The target is the bacterial RNA polymerase subunit sigma-54, or possibly one domain of it.

Target sequence: MTNLNKLYTLYDVHLQKEQEVLKDLLINHLPKEYTSKVILKLANDNITVDSQTVRNTKGGISKNILVFNAIIEIAKVYKDISNRLKKNLQTTDLKNNKKQ

Starting minibinder: DYVERVFRRLAKAVAEDNDAERKNYAIWRRGDDYLLIVALVLPGGRLVAYIVLYEGGRFYMEVIRDQEEARRLLDIVKAAN

Here is the predicted structure of the unmutated complex.
């Protein structure tokens, strides 16, 4: 369970717009299997973490800026993928580019 | 060994991510390249496998959800252990 209020305090997220962006990313876009993806991403940056560290950071139990940023970046990738799928399913735009 | 430490962490993480009842994994090395296969048995008997390659200084990971393919990977991992 994500404790959003604790995350807002830990990372000084005080603007309502920023809080809503963070909430959307963590609740609607972060994949359930995020832990392994974060470990892989950080390993490619030569940073080694274990799964407990990743879960504790997401849950607001411990402050870890590098891990938290990696979690956000993973969530953003999935949000971008979701938005691209929605755009690709809009066939009306393709028909409007062509007139007989 | 750095790559093997990362591989062991990934094996634990994917097992936890899937709530796996059983985890089997094996690591192979050929020159500077490493291969990890993790084969997971989930509640209800479904299989999931992960293939992780370390090549050219980077980690790449793929999930295998096809049951026939995951079974073959599980057999490969068990034979290596």
């Amino acid at each position: 369970m994500t404790n959003l209020n604790k995350l807002y305090t830990l990372y000084d997220v005080h603007l309502q717009k920023e809080q809503e962006v963070l909430k959307d990313l963590l609740i609607n876009h972060l994949p359930k299997e995020y832990t392994s993806k974060v470990i892989l991403k950080l390993a490619n940056d030569n940073i080694t973490v274990d799964s407990q560290t990743v879960r504790n950071t997401k849950g607001g139990i411990s402050k870890n800026i590098l891990v938290f940023n990696a979690i956000i970046e993973i969530a953003k990738v999935y949000k971008d993928i979701s938005n691209r799928l929605k755009k690709n399913l809009q066939t009306t735009d393709l028909k409007n580019n062509k007139k007989q | 060994d750095y790559v093997e430490r990362v591989f062991r962490r990934l094996a634990k993480a994917v097992a936890e991510d899937n709530d796996a009842e059983r985890k089997n994994y094996a690591i192979w090395r050929r020159g500077d390249d490493y291969l990890l296969i993790v084969a997971l048995v989930l509640p209800g008997g479904r299989l999931v496998a992960y293939i992780v390659l370390y090549e050219g200084g980077r980690f790449y990971m793929e999930v295998i959800r096809d049951q026939e393919e995951a079974r073959r990977l599980l057999d490969i991992v068990k034979a290596a252990n």

Every structure and outcome here is computed, and none has been tested by experiment.

Trial 1 changes the binder's E to R at position 4, in the first helix, and E to R at position 55, in the third strand. Neither glutamate keeps up any contact with the target. Computed binding goes up, and this becomes the running best. The arginines make no lasting contact either, so the interface does not explain the gain.

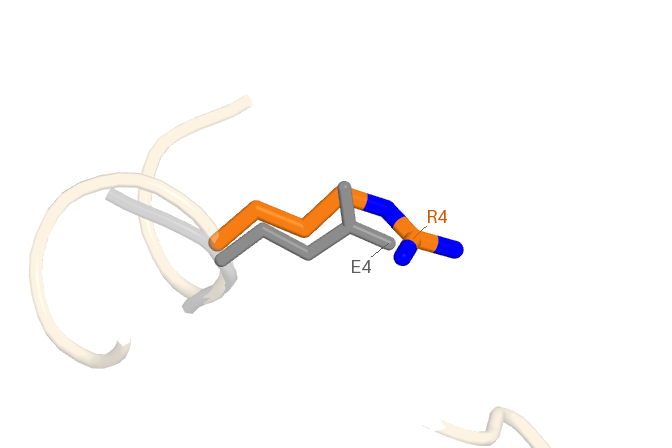
E to R at position 4, with no target residue near enough to draw; close-ups show old side chains in gray, new ones in orange and target residues in blue. Each close-up shows one of several predicted models, with close polar atoms joined by dashes; some don't hold up in repeat predictions, and the text doesn't count them.

Trial 2 makes three changes in the first helix: V to W at position 6, L to N at 10 and A to Q at 13. V6 rests on target A43, L10 on I39 and L40, and A13 on S36. Computed binding goes down sharply, and the variant cannot be placed reliably. Added bulk or the loss of a hydrophobic leucine could each be responsible.

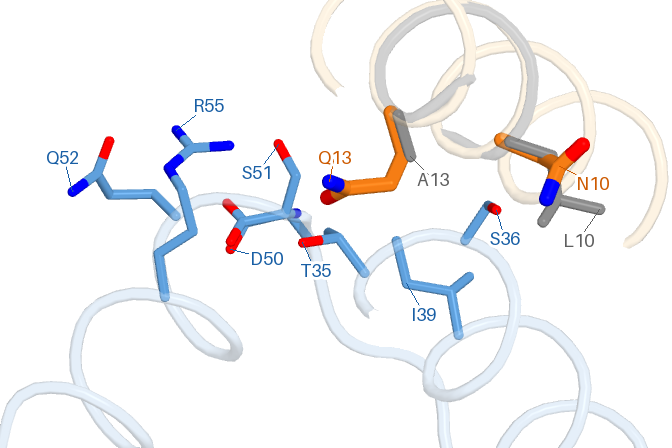
A to Q at 13 and L to N at 10, overlaid on the earlier pose near target S36, I39 and S51.

Trial 3 changes D to Y at position 17, where the aspartate lies against target E33 and hydrogen-bonds to the backbone and side chain of S36. Computed binding goes down. The tyrosine leans on target K32 and E33, and binder Y50 gains a hydrogen bond to E33, but these apparently cannot replace the lost bonds to S36.

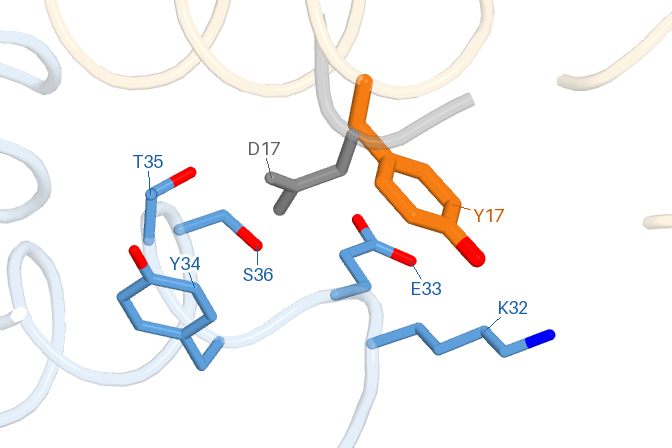
D to Y at 17, beside target K32 through S36.

Trial 4 tests A to Q at position 13 alone, replacing the methyl group that meets target S36. Computed binding goes far down, with no dependable placement. Glutamine probably needs more room than this spot offers, and this change could by itself account for trial 2.

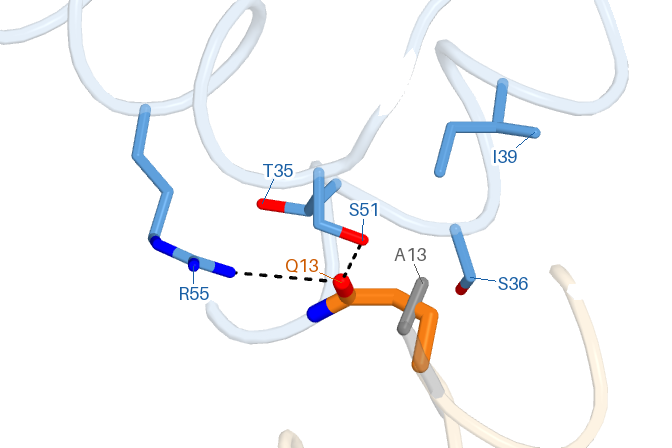
A to Q at 13, near target T35, S36 and I39.

Trial 5 changes Y to R at position 2, whose tyrosine hydrogen-bonds to the backbone of target A43. Computed binding holds about steady, and the running best keeps Y2. Arginine preserves that bond and adds one to target N46, with no clear benefit.

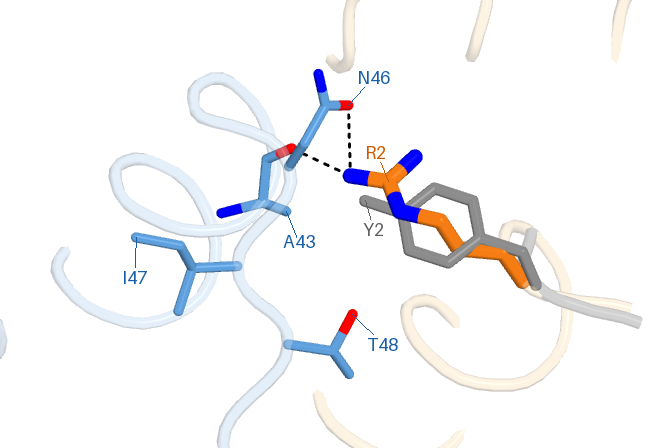
Y to R at 2, with target A43, N46 and T48.

Trial 6 combines K to D at position 12, D to Y at 17 and F to Q at 59. K12 grazes target S51, and D17 bonds to S36. F59, in the fourth strand, covers target L40, A43 and N44 while its backbone bonds to N44. The result is a steep drop in computed binding and an uncertain pose. Y17 is already costly alone; losing the phenyl ring or placing an acid near target D50 may add to the damage.

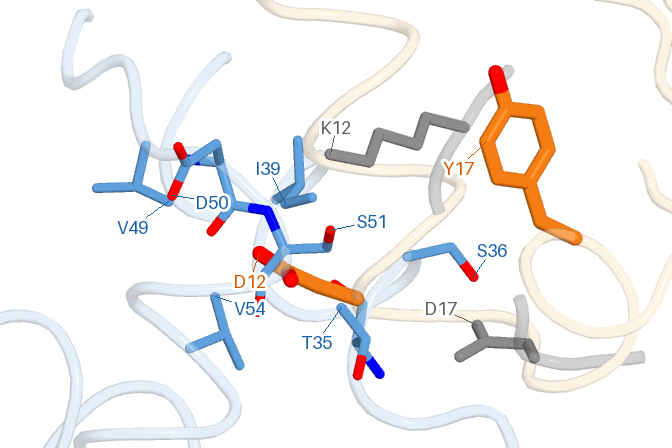
D to Y at 17 and K to D at 12, overlaid on the earlier pose near target S36, D50 and S51.

Trial 7 changes R to N at position 9, D to E at 17 and I to T at 51. R9 lies on target T48 and D50, D17 bonds to S36, and I51 has no regular partner on the target. Computed binding goes up, and all three changes enter the running best.

N9 sits against target I39 and D50 and hydrogen-bonds to the backbone of V49, while binder R5 now meets T48. E17 keeps the S36 bonds and adds one to the backbone of T35. Backbone NH groups at the start of a helix, as here, are natural partners for a carboxylate, and the longer glutamate may reach them better. T51 stays out of contact. The trial cannot say which change earns the gain.

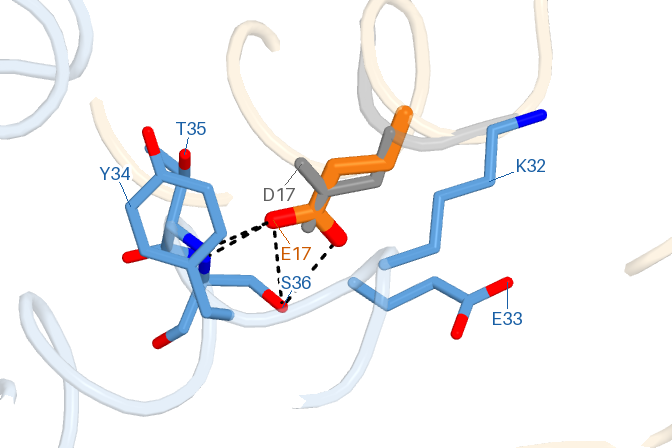
D to E at 17, with target E33, T35 and S36.

Trial 8 changes E to I at position 17, replacing the side chain bonded to target T35 and S36. Down goes computed binding, by a wide margin, and the binder's position becomes uncertain. Isoleucine's side chain cannot accept hydrogen bonds, which is the likely problem.

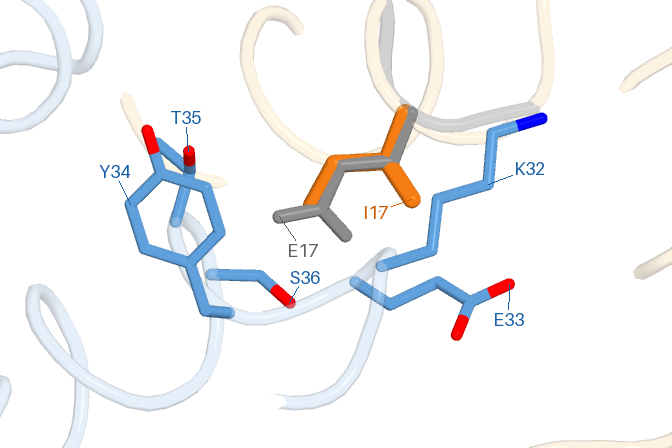
E to I at 17, overlaid on the earlier pose near target T35 and S36.

Trial 9 changes the same glutamate, with its bonds to T35 and S36, from E to G. Again computed binding goes down heavily. Glycine only brushes target K32 and E33, and a new contact between binder A13 and T35 does not compensate. Since no bulk is added, the missing hydrogen bonds are a likely cause, perhaps along with a less stable binder helix.

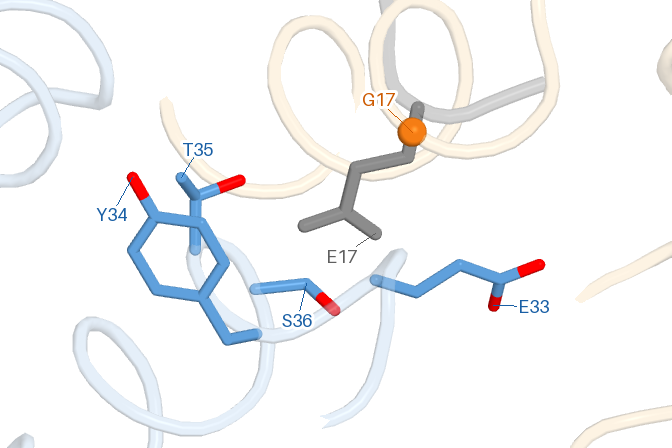
E to G at 17, beside target E33 through S36.

Trial 10 changes E to I at position 16, R to K at 58 and M to D at 61. E16 hydrogen-bonds to target S51 and forms a salt bridge with target R55. R58 lies along N44, and M61 against S36 and L40. Computed binding goes down a long way, leaving no trustworthy pose. Isoleucine cannot form the salt bridge and aspartate would put a charge against leucine, though their effects cannot be separated.

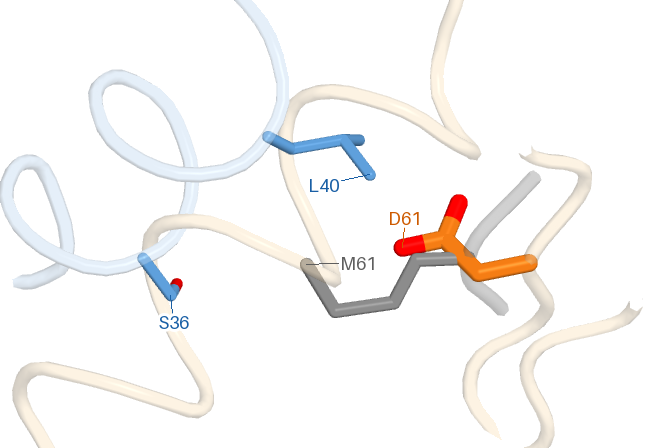
M to D at 61, overlaid on the earlier pose with target S36 and L40.

Trial 11 changes R to K at position 5, E to L at 16 and R to Q at 58. The old residues meet target T48, the S51 and R55 pair, and N44, respectively. This sends computed binding down. K5 and Q58 keep their partners, whereas L16 only skims S51 and R55, so its lost polar bonds are the leading suspect.

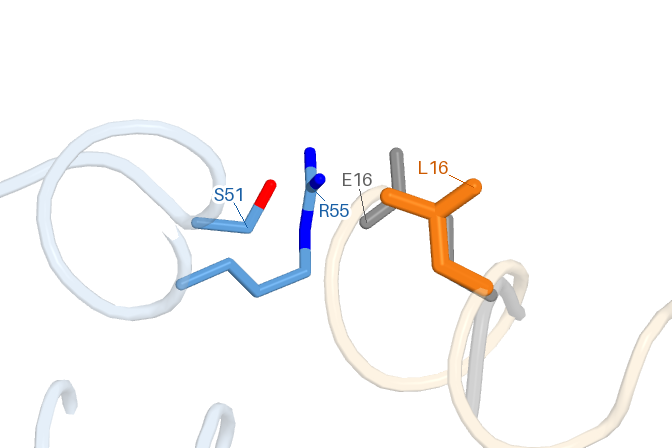
E to L at 16, with target S51 and R55.

Trial 12 returns to Y to R at position 2, still bonded to the backbone of target A43 but now in a design carrying the trial 7 changes. Computed binding goes up, and R2 joins the running best. It keeps the A43 bond and both bonds to and lies against N46, while binder V6 gains contact with T48. This closer fit may explain the difference from trial 5, suggesting that a change's value depends on its surroundings.

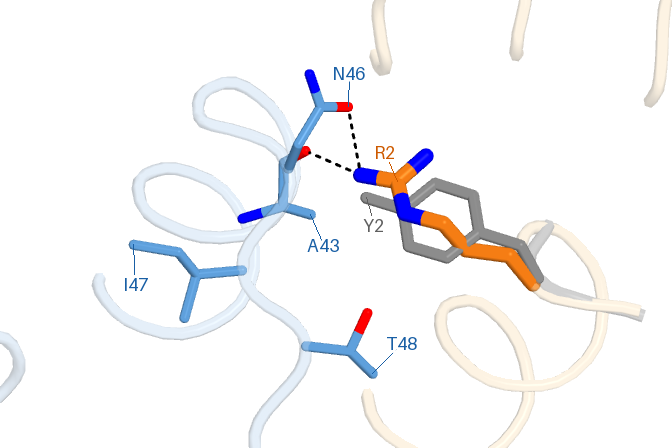
Y to R at 2, near target A43, N46 and T48.

Trial 13 pairs E to N at position 17 with F to Y at 59. E17 bonds to the backbone of target T35 and S36, and F59 covers L40, A43 and N44. Computed binding goes down steeply. N17 bonds to the T35 and S36 side chains but no longer to their backbone. Y59 keeps the phenylalanine's contacts, and binder R2 trades its A43 backbone bond for one to N46. The shorter, uncharged N17 probably contributes, but the tyrosine cannot be cleared.

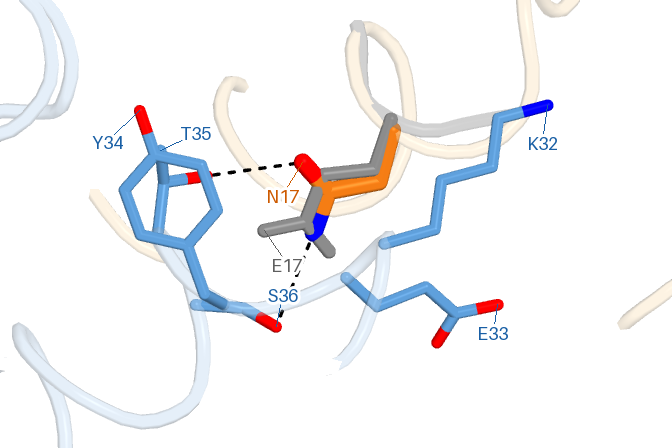
E to N at 17, with target E33, T35 and S36.

Trial 14 changes A to G at position 13, E to D at 16 and R to H at 58. A13 touches target S36, E16 bonds to S51 and R55, and R58 meets N44. Together they bring computed binding down. G13 makes only faint contact, D16 keeps the salt bridge but loses S51, and H58 still meets N44. Shortening either helix residue could be the cause.

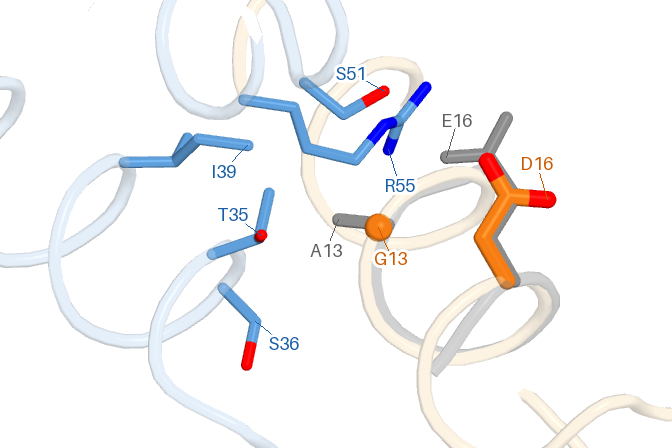
A to G at 13 and E to D at 16, near target S36, S51 and R55.

Trial 15 changes R to L at position 5, against target T48, and F to W at 59, over L40, A43 and N44. Computed binding is essentially unchanged, and the running best stands. L5 still meets T48, and W59 keeps its partners while adding a bond to the A43 backbone. Binder R2 swaps its N46 bond for one to T48, and V6 loses A43, so gains and losses may cancel.

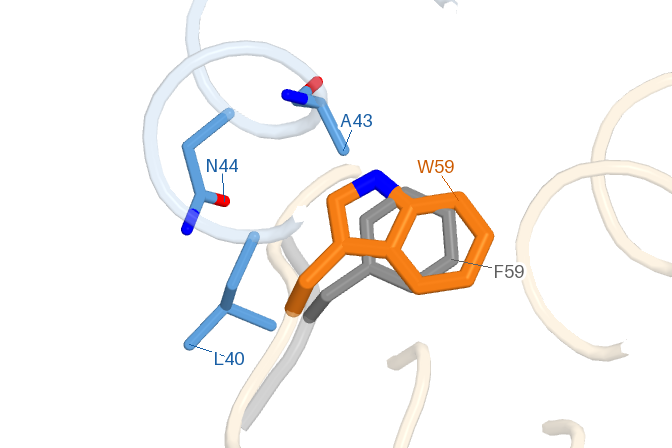
F to W at 59, with target L40, A43 and N44.

Trial 16 changes V to I at position 14, E to N at 17 and Y to E at 50. V14 just reaches target S36, E17 bonds to T35 and S36, and Y50 has no persistent contact. Computed binding goes down. I14 and E50 stay as uninvolved as their predecessors, but N17 retains only its contact with target E33, again pointing to the lost hydrogen bonds.

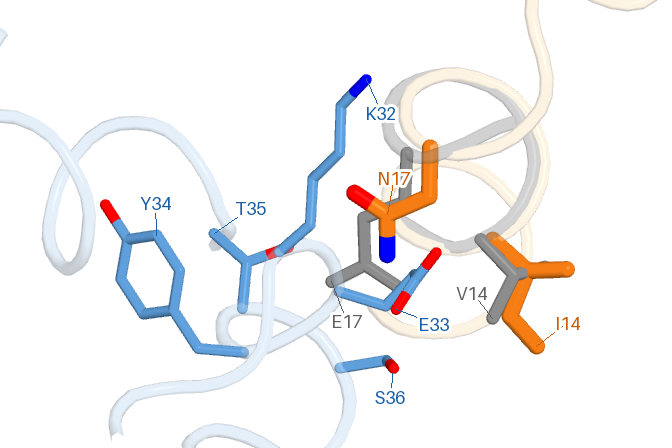
E to N at 17 and V to I at 14, beside target E33 through S36.

Trial 17 changes N to Y at position 9 and R to K at 65, in a loop. N9 meets target I39 and D50 and bonds to the V49 backbone, while R65 grazes E33. Computed binding stays about level, so neither is kept. Y9 lies along target T48, V49 and D50, perhaps making up in surface for the lost bond. K65 loses touch with the target, and binder E17 adds a bond to T35.

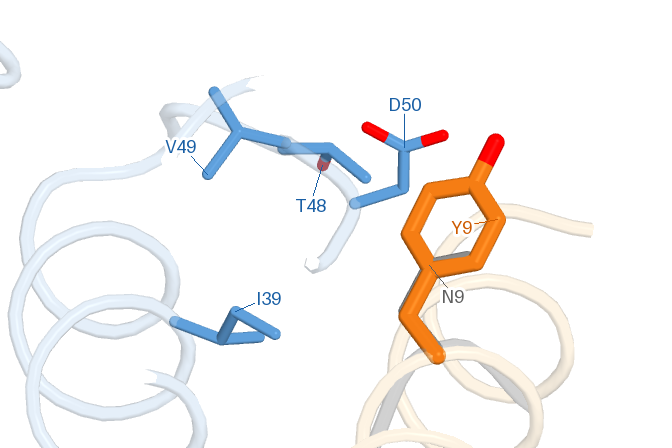
N to Y at 9, with target I39, T48, V49 and D50.

Trial 18 tries R to K at position 65 alone, replacing the arginine that grazes target E33. There is no clear shift in computed binding, and R65 stays. Lysine makes no lasting contact, and new contacts from binder A13 to T35 and binder D19 to K32 bring no evident benefit.

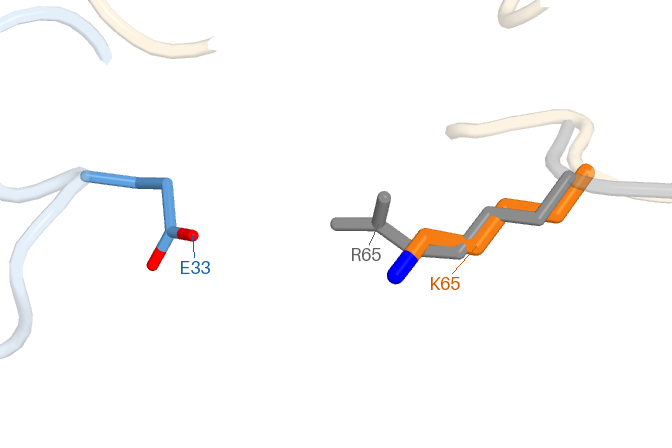
R to K at 65, near target E33.

The best design is the one from trial 12, with computed binding far above the start. It carries R2, R4, N9, E17, T51 and R55.

Final sequence: DRVRRVFRNLAKAVAEENDAERKNYAIWRRGDDYLLIVALVLPGGRLVAYTVLYRGGRFYMEVIRDQEEARRLLDIVKAAN

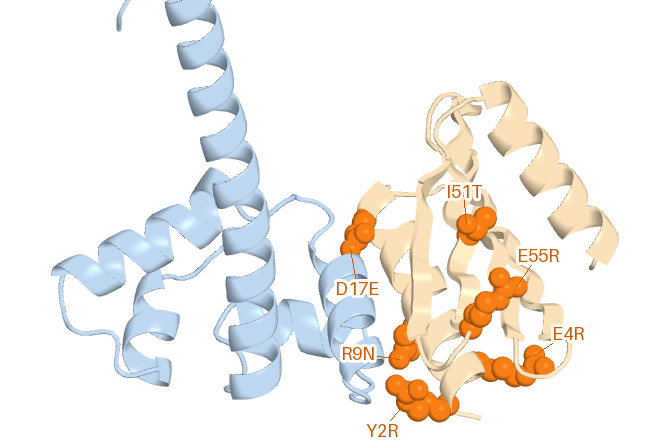
The final complex, with the target pale blue, the binder pale orange and side chains that differ from the start as orange spheres.

The predictions favor a hydrophobic center flanked by well-placed polar groups. Binder V6, L10, F59 and M61 together cover target I39, L40 and A43. Polar replacements among them fare badly, although only in combination with other changes, while tryptophan appears tolerated at 59. Position 13 does best as alanine against target S36, and glutamine there is very costly.

The clearest preference is for an acid at binder position 17, with the best design using glutamate to bond to the backbone of target T35 and S36. Variants with tyrosine, isoleucine, glycine or asparagine there all lose ground. Glutamate also appears favored at 16, where it reaches both target S51 and R55. At the helix's other end, arginine at 2 helps in the improved design, engaging target A43 and N46. Positions 5, 9 and 65 look more permissive. Above all, the predictions favor keeping both glutamates, avoiding bulk at 13 and keeping charge away from target L40.